Student: The target is a DUF6291 domain-containing protein from Alistipes, possibly just one domain of it, and the binder is a nanobody.

Target sequence: MSTPKADAKERNGFTFFRSFRDAVEMTDRDDQLVLYKAIANYALDGVEPDVSALGALGRLCWTAIRPNIKSGIIRYRN

Starting nanobody: QVQLVESGGGSVQAGGSLRLSCAASGSTSSIKFVGWFRQAPGKEREGVAALKWSTGRTYYADSVKGRFTVSLDNAKNTVYLQMNSLKPEDTALYYCAAFAPDPDSSDPNLYTVYWGQGTQVTVSA

Here is the predicted structure of the unmutated complex.
Amino acid sequence: MSTPKADAKERNGFTFFRSFRDAVEMTDRDDQLVLYKAIANYALDGVEPDVSALGALGRLCWTAIRPNIKSGIIRYRN
Amino acid sequence: QVQLVESGGGSVQAGGSLRLSCAASGSTSSIKFVGWFRQAPGKEREGVAALKWSTGRTYYADSVKGRFTVSLDNAKNTVYLQMNSLKPEDTALYYCAAFAPDPDSSDPNLYTVYWGQGTQVTVSA
Repeated sequence: MSTPKADAKERNGFTFFRSFRDAVEMTDRDDQLVLYKAIANYALDGVEPDVSALGALGRLCWTAIRPNIKSGIIRYRN
Repeated sequence: QVQLVESGGGSVQAGGSLRLSCAASGSTSSIKFVGWFRQAPGKEREGVAALKWSTGRTYYADSVKGRFTVSLDNAKNTVYLQMNSLKPEDTALYYCAAFAPDPDSSDPNLYTVYWGQGTQVTVSA
């Protein structure tokens, strides 16, 4: 678990783009569960997923979508 | 924009081989990843293999590792899936998907996914 920033305003929402879902749907059910949680936890709380829990295609999926999610976090903080 | 056309499907006996092609056209220089997907009737869709366009690095589902090989012919903008030691469980509609930057977005990190229509693979016992 990462250390949350206790004095920052909690983010109430974020844009979940269709491409996130399309990418996640490349993966099996177990990876999809990890990835859907990872999208929400990273976008809302800055918590990185445990990528070792993902298979090879799951890790590729995360690599594809994470940069856009990070851009959204950066815009929110500014 | 990217268009994808799969080909190379067909019927083969168990133990046989097939090579699928995914020919890309349009804005192919923008492609970041290409993945192979399959779906059998009544089953969940699953990813099979993928290739990172810029590096050629390949990724495989555990169920096909060692039997399937994905490769890229840059000159033809075509991704191949070589399927060896085929099993009846490999029977499915196979299709490819390309990840490329969304042309309608100013964020270069936002991708969109382009899908092919698929090619049928049938493996008989």

What is the site like?

Tutor: It is mostly helical, with hydrophobic target residues such as M26, L60 and A64 alongside polar ones such as D22, N68 and R75. Numbering runs sequentially along each chain, without an antibody scheme. Every structure and binding effect we discuss is computed, and none is measured.

Student: The first step is V to T at position 113, in CDR3, where the valine only grazes target D22. Tell me whether that affects binding.

Tutor: It seems to: predicted binding improves. T113 rests against D22 and hydrogen-bonds to it, and binder F99 also reaches D22, though binder E44 loses its salt bridge to target R29. Threonine probably helps by offering the carboxylate a hydroxyl with little change in size. This becomes the working design.

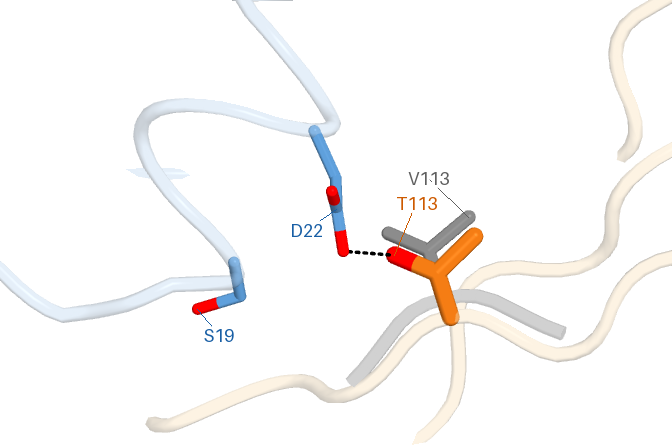
V to T at position 113, with the old side chain in gray, the new one in orange, and target S19 and D22 in blue. These views use one predicted model apiece and draw its polar contacts as dashes; the discussion ignores those that don't recur across predictions.

Student: F99, in CDR3, lies against target D22 and A23. Should F to R at position 99 be avoided?

Tutor: Yes, modelled binding drops. The nanobody adopts a different pose, with R99 touching target L57 and hydrogen-bonding to the backbone of M26. A flexible, charged chain seems a poor substitute for the ring, even with an acid nearby.

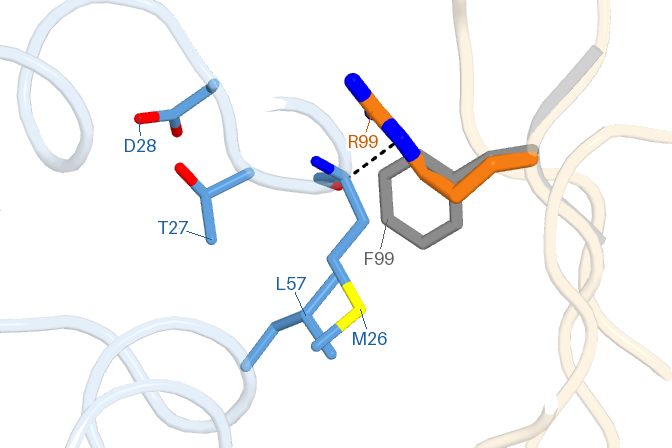
F to R at position 99, with the old binder laid onto the new pose near target M26, T27, D28 and L57.

Student: In CDR1, F33 contacts target L60 and A64. Does F to V at position 33 make this a weaker binder?

Tutor: Yes, it is predicted to be much weaker. No reliable pose emerges, so there are no new contacts to read. Valine may be too short to cover that hydrophobic patch.

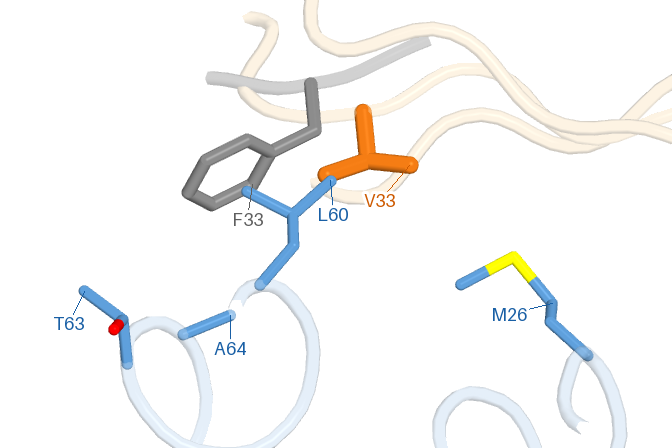
F to V at position 33, beside target M26, L60, T63 and A64.

Student: Back to the ring that sits on target D22 and A23. Tell me whether F to H at position 99 affects binding.

Tutor: It seems to: computed binding weakens sharply, and the binder cannot be placed with confidence. Histidine is smaller and more polar, which suggests that a flat ring alone is insufficient.

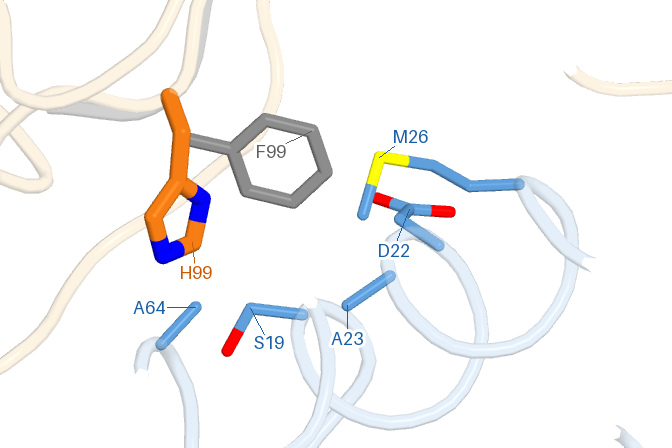
F to H at position 99, laid onto the earlier pose near target D22, A23 and M26.

Student: L110, in CDR3, touches target F17 and N68. Should L to W at position 110 be avoided?

Tutor: Yes, predicted binding falls steeply, with no dependable pose. The large indole may not fit the space that leucine occupies.

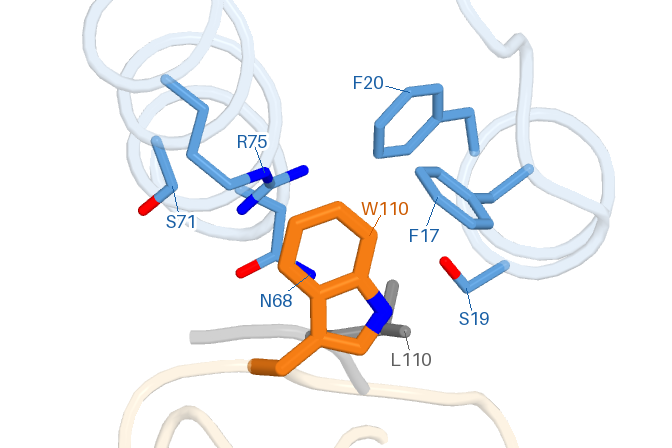
L to W at position 110, near target F17, F20, N68 and R75.

Student: Does F to I at position 99, again at the contact with target D22 and A23, make the binder weaker?

Tutor: Yes, far weaker in the prediction, and its placement is uncertain. Isoleucine is hydrophobic but branched, so phenylalanine's shape probably matters as well as its greasiness.

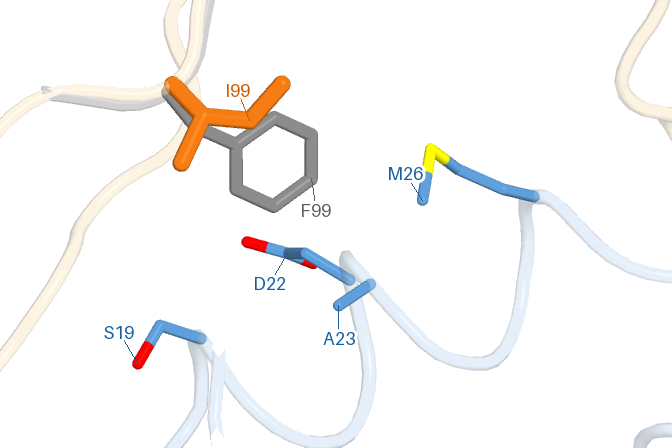
F to I at position 99, laid onto the earlier pose near target S19, D22, A23 and M26.

Student: Tell me whether L to I at position 110 matters, given the leucine's contacts with target F17 and N68.

Tutor: It seems to: modelled binding weakens. I110 keeps F17 but loses N68. Binder D107 also loses its hydrogen bond to N68, although binder N109 gains bonds to target N68 and S71. Branching closer to the backbone apparently spoils the reach across both residues.

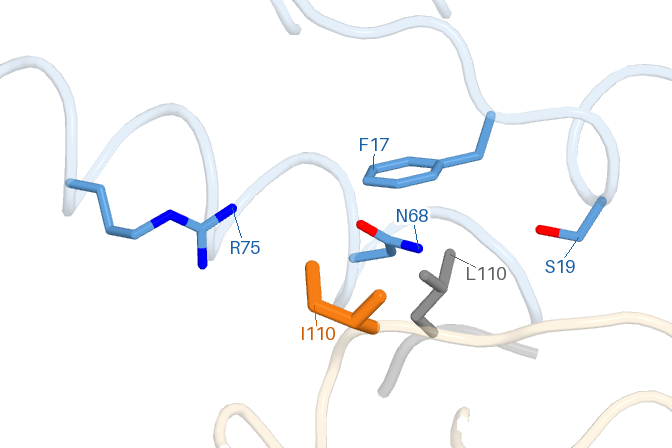
L to I at position 110, with target F17, S19, N68 and R75.

Student: At that same contact with target F17 and N68, should L to Y at position 110 be avoided?

Tutor: Yes, binding is expected to drop a long way. Y110 keeps both contacts and adds a hydrogen bond to target R75, but the bonds from binder D107 to target N68 and binder T113 to target D22 disappear. As with tryptophan, bulk may be the trouble, here unsettling other parts of the loop.

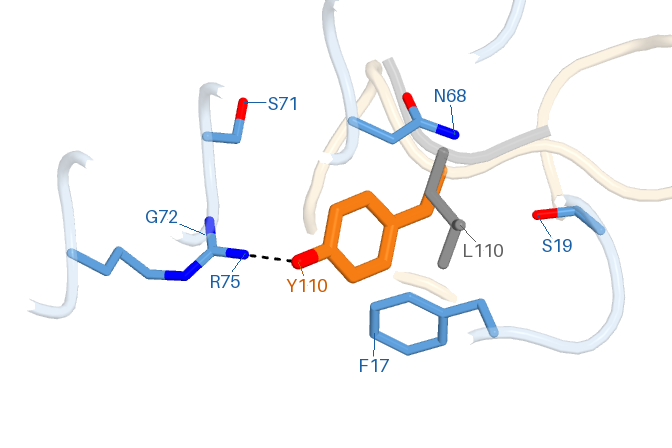
L to Y at position 110, among target F17, N68, S71 and R75.

Student: D107, in CDR3, has a hydrogen bond to target N68 and a salt bridge to R75. Does D to F at position 107 weaken the binder?

Tutor: No, predicted binding is about the same. The ring lies against target F17, N68, S71, G72 and R75, while contacts elsewhere are both gained and lost. New packing plausibly offsets the missing polar bonds. The working design keeps its aspartate.

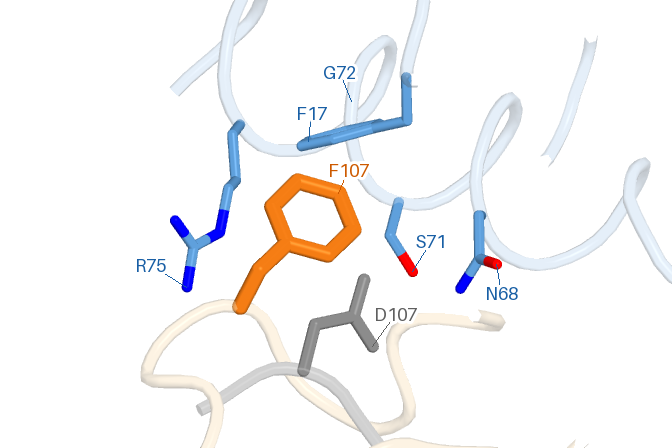
D to F at position 107, with target F17, N68, S71, G72 and R75.

Student: K32, in CDR1, has no consistent contact with the target. Tell me whether K to F at position 32 affects binding.

Tutor: It seems to: predicted binding improves greatly. F32 settles onto target L60, T63 and A64, probably extending the hydrophobic cover that binder F33 provides. Binder K52 now touches L60, binder F37 reaches target E25, and the backbone hydrogen bond from binder G47 moves from target M26 to E25. This swap joins T113 in the working design.

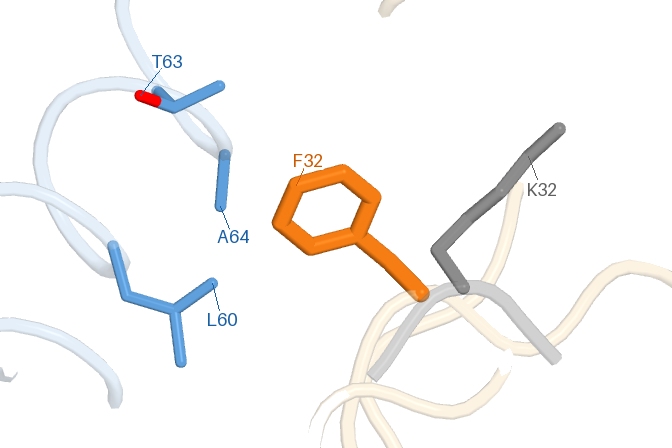
K to F at position 32, beside target L60, T63 and A64.

Student: G35, also in CDR1, just brushes target M26. Should G to F at position 35 be avoided?

Tutor: Yes, computed binding drops. F35 reaches target M26 and C61, but binder F32 and K52 come off L60, and binder G47 loses its bond to E25. A ring where there was no side chain may wedge the surfaces apart.

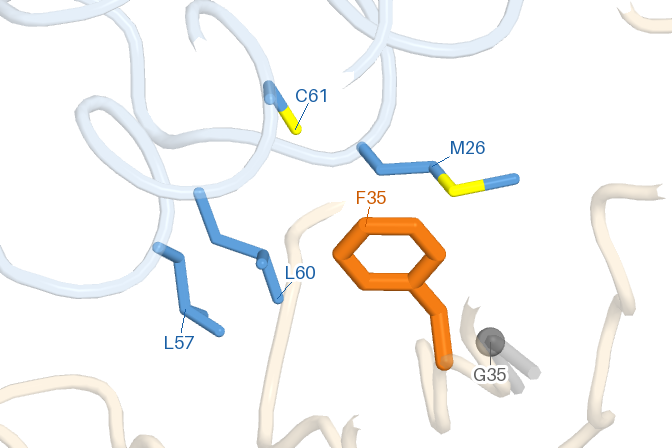
G to F at position 35, near target M26, L57, L60 and C61.

Student: Y59, in CDR2, rests on target A56, L57 and L60. Does Y to I at position 59 make the binder weaker?

Tutor: Yes, much weaker by prediction. I59 touches the same residues, so its own contacts don't explain the loss. Elsewhere, binder K52 leaves L60, and binder F37 and G47 leave target E25. The broad tyrosine ring may help set how the nanobody sits.

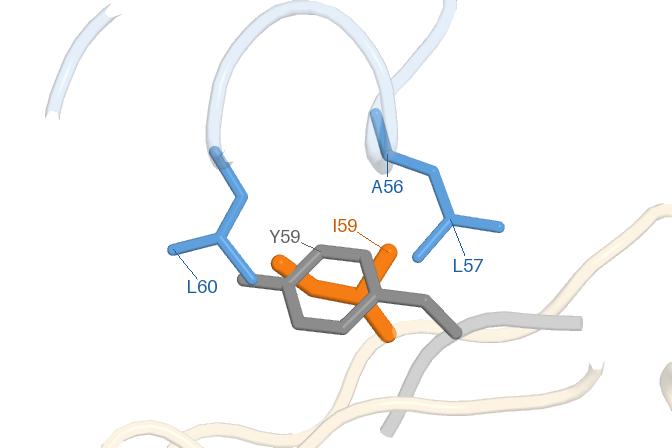
Y to I at position 59, with target A56, L57 and L60.

Student: Tell me whether F to L at position 99, over target D22 and A23, affects binding.

Tutor: It seems to: modelled binding weakens severely, and no trustworthy pose results. Leucine fares like isoleucine, strengthening the inference that this spot needs a side chain both flat and nonpolar.

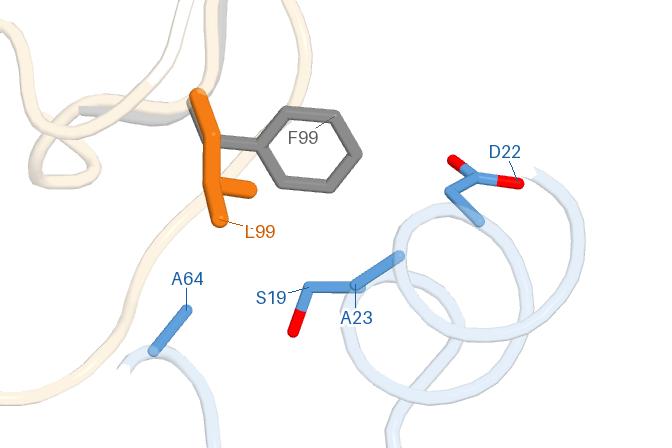
F to L at position 99, near target S19, D22, A23 and A64.

Student: N109, in CDR3, touches target P67 and N68 and hydrogen-bonds to S71. Should N to Y at position 109 be avoided?

Tutor: Not necessarily; it's predicted to be roughly neutral. Y109 still meets P67 and N68 but lacks the S71 bond, which may contribute little or be offset by the ring's packing. The working design keeps asparagine.

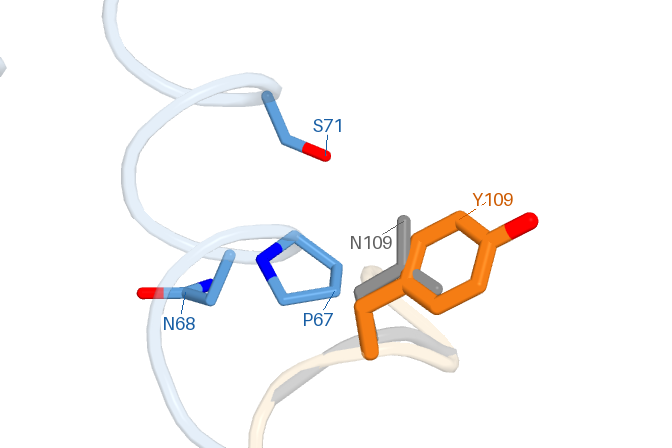
N to Y at position 109, beside target P67, N68 and S71.

Student: K52, in CDR2, leans on target L60. Does K to I at position 52 give a weaker binder?

Tutor: Yes, a weaker one is predicted. I52 still touches L60, but binder F32 no longer does, and binder F37 and G47 lose target E25. A stiff, branched side chain may share this patch less easily than flexible lysine.

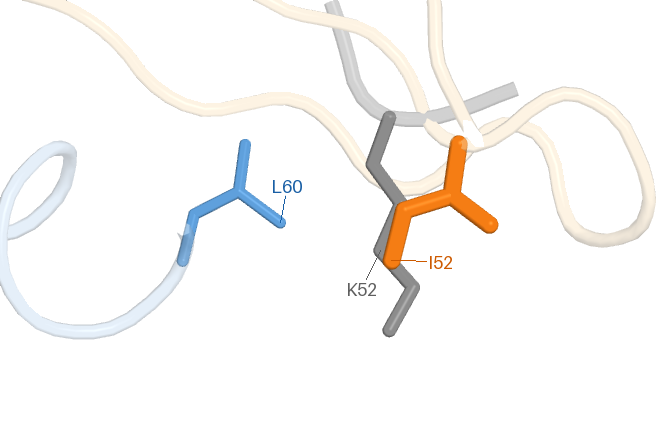
K to I at position 52, next to target L60.

Student: Binder T113 touches and hydrogen-bonds to target D22. Tell me whether T to V at position 113, restoring the original residue, affects binding.

Tutor: It seems to: computed binding weakens a great deal. V113 contacts target D22 and M26 but cannot make the hydrogen bond. The framework's contacts with target E25 go too, as does binder Y59's with L57. Together with the first step, this points to the hydroxyl as the useful feature.

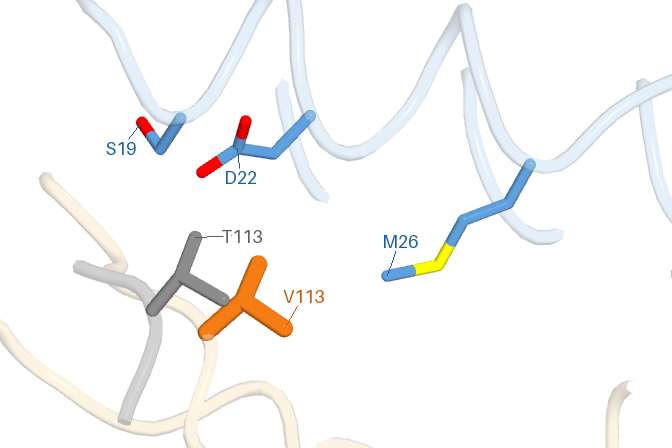
T to V at position 113, with target S19, D22 and M26.

Student: Y111, in CDR3, touches target A64 and makes a backbone hydrogen bond to S19. Should Y to T at position 111 be avoided?

Tutor: Yes, expected binding drops. T111 keeps the backbone bond and adds hydrogen bonds to target S19 and N68, but it gives up A64, and binder D107, N109 and L110 each lose an interaction with N68. The new bonds apparently don't repay those losses.

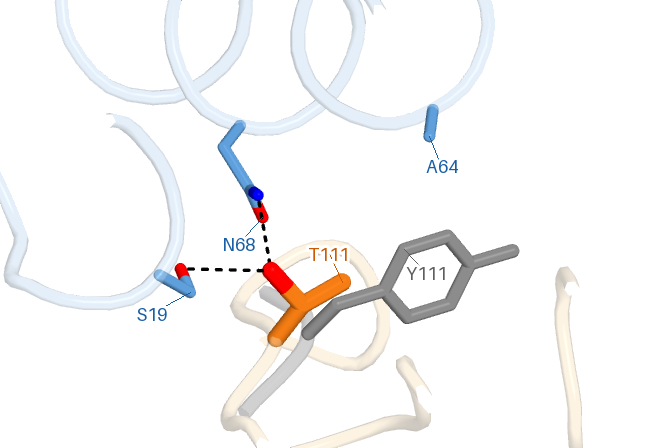
Y to T at position 111, near target S19, A64 and N68.

Student: Binder D107 now hydrogen-bonds to target N68 and S71 and forms a salt bridge with R75. Does D to E at position 107 make the binder weaker?

Tutor: No, it is predicted to be stronger. E107 keeps the N68 bond and the salt bridge, loses the S71 bond, and reaches target F17. Binder P108 gains a backbone hydrogen bond to N68 and contact with S71, while binder N109 comes off N68. The extra methylene probably supplies some of the packing that phenylalanine offered, without sacrificing the charge. The swap enters the working design.

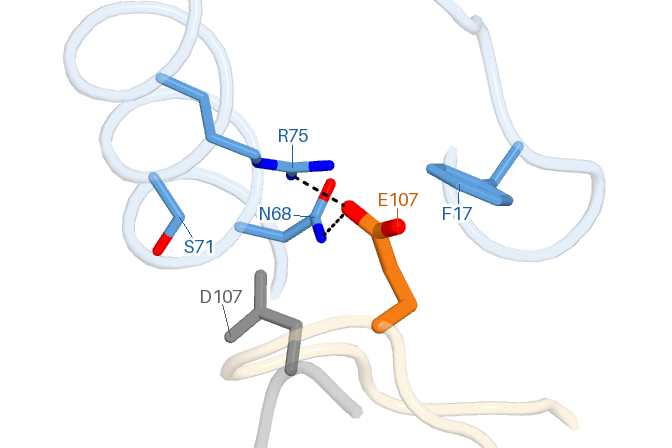
D to E at position 107, with target F17, N68, S71 and R75.

Student: Which design comes out best overall?

Tutor: The one combining V to T at position 113, K to F at position 32 and D to E at position 107. It is predicted to bind far better than the start, and its interface is modelled with confidence, although binder D62 sits near the like-charged target D28.

Final sequence: QVQLVESGGGSVQAGGSLRLSCAASGSTSSIFFVGWFRQAPGKEREGVAALKWSTGRTYYADSVKGRFTVSLDNAKNTVYLQMNSLKPEDTALYYCAAFAPDPDSSEPNLYTTYWGQGTQVTVSA

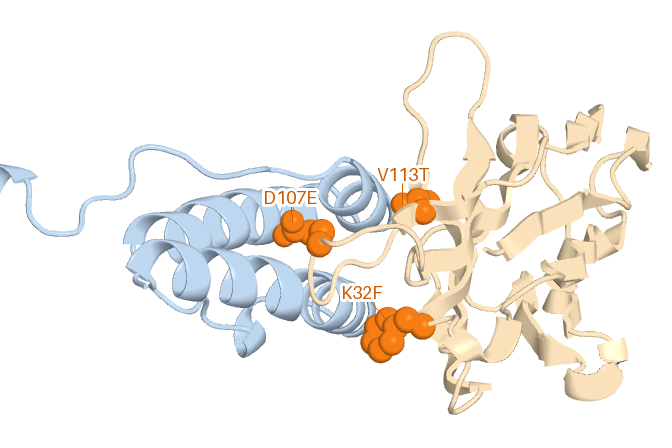
The whole final complex, with the target in pale blue, the binder in pale orange, and the side chains that differ from the start as orange spheres.

Student: So what does this target want from a binder?

Tutor: The predictions favor aromatic cover on the hydrophobic patch around target L60, supplied by binder F32, F33 and Y59, with flexible K52 alongside. At target D22 and A23, they favor phenylalanine at binder position 99 over every alternative tried, plus a small hydrogen-bond donor, threonine, at 113. Around target F17, N68 and R75, they prefer a long acidic side chain at binder position 107 and leucine at 110, with binder Y111 resting on target A64. Position 109 looks more tolerant.

They argue against trading the rings at binder positions 33, 59, 99 and 111 for smaller side chains, adding bulky rings at 35 or 110, and using isoleucine at 52 or 110. An extra contact is no guarantee of better predicted binding when it comes at the expense of its neighbours' contacts.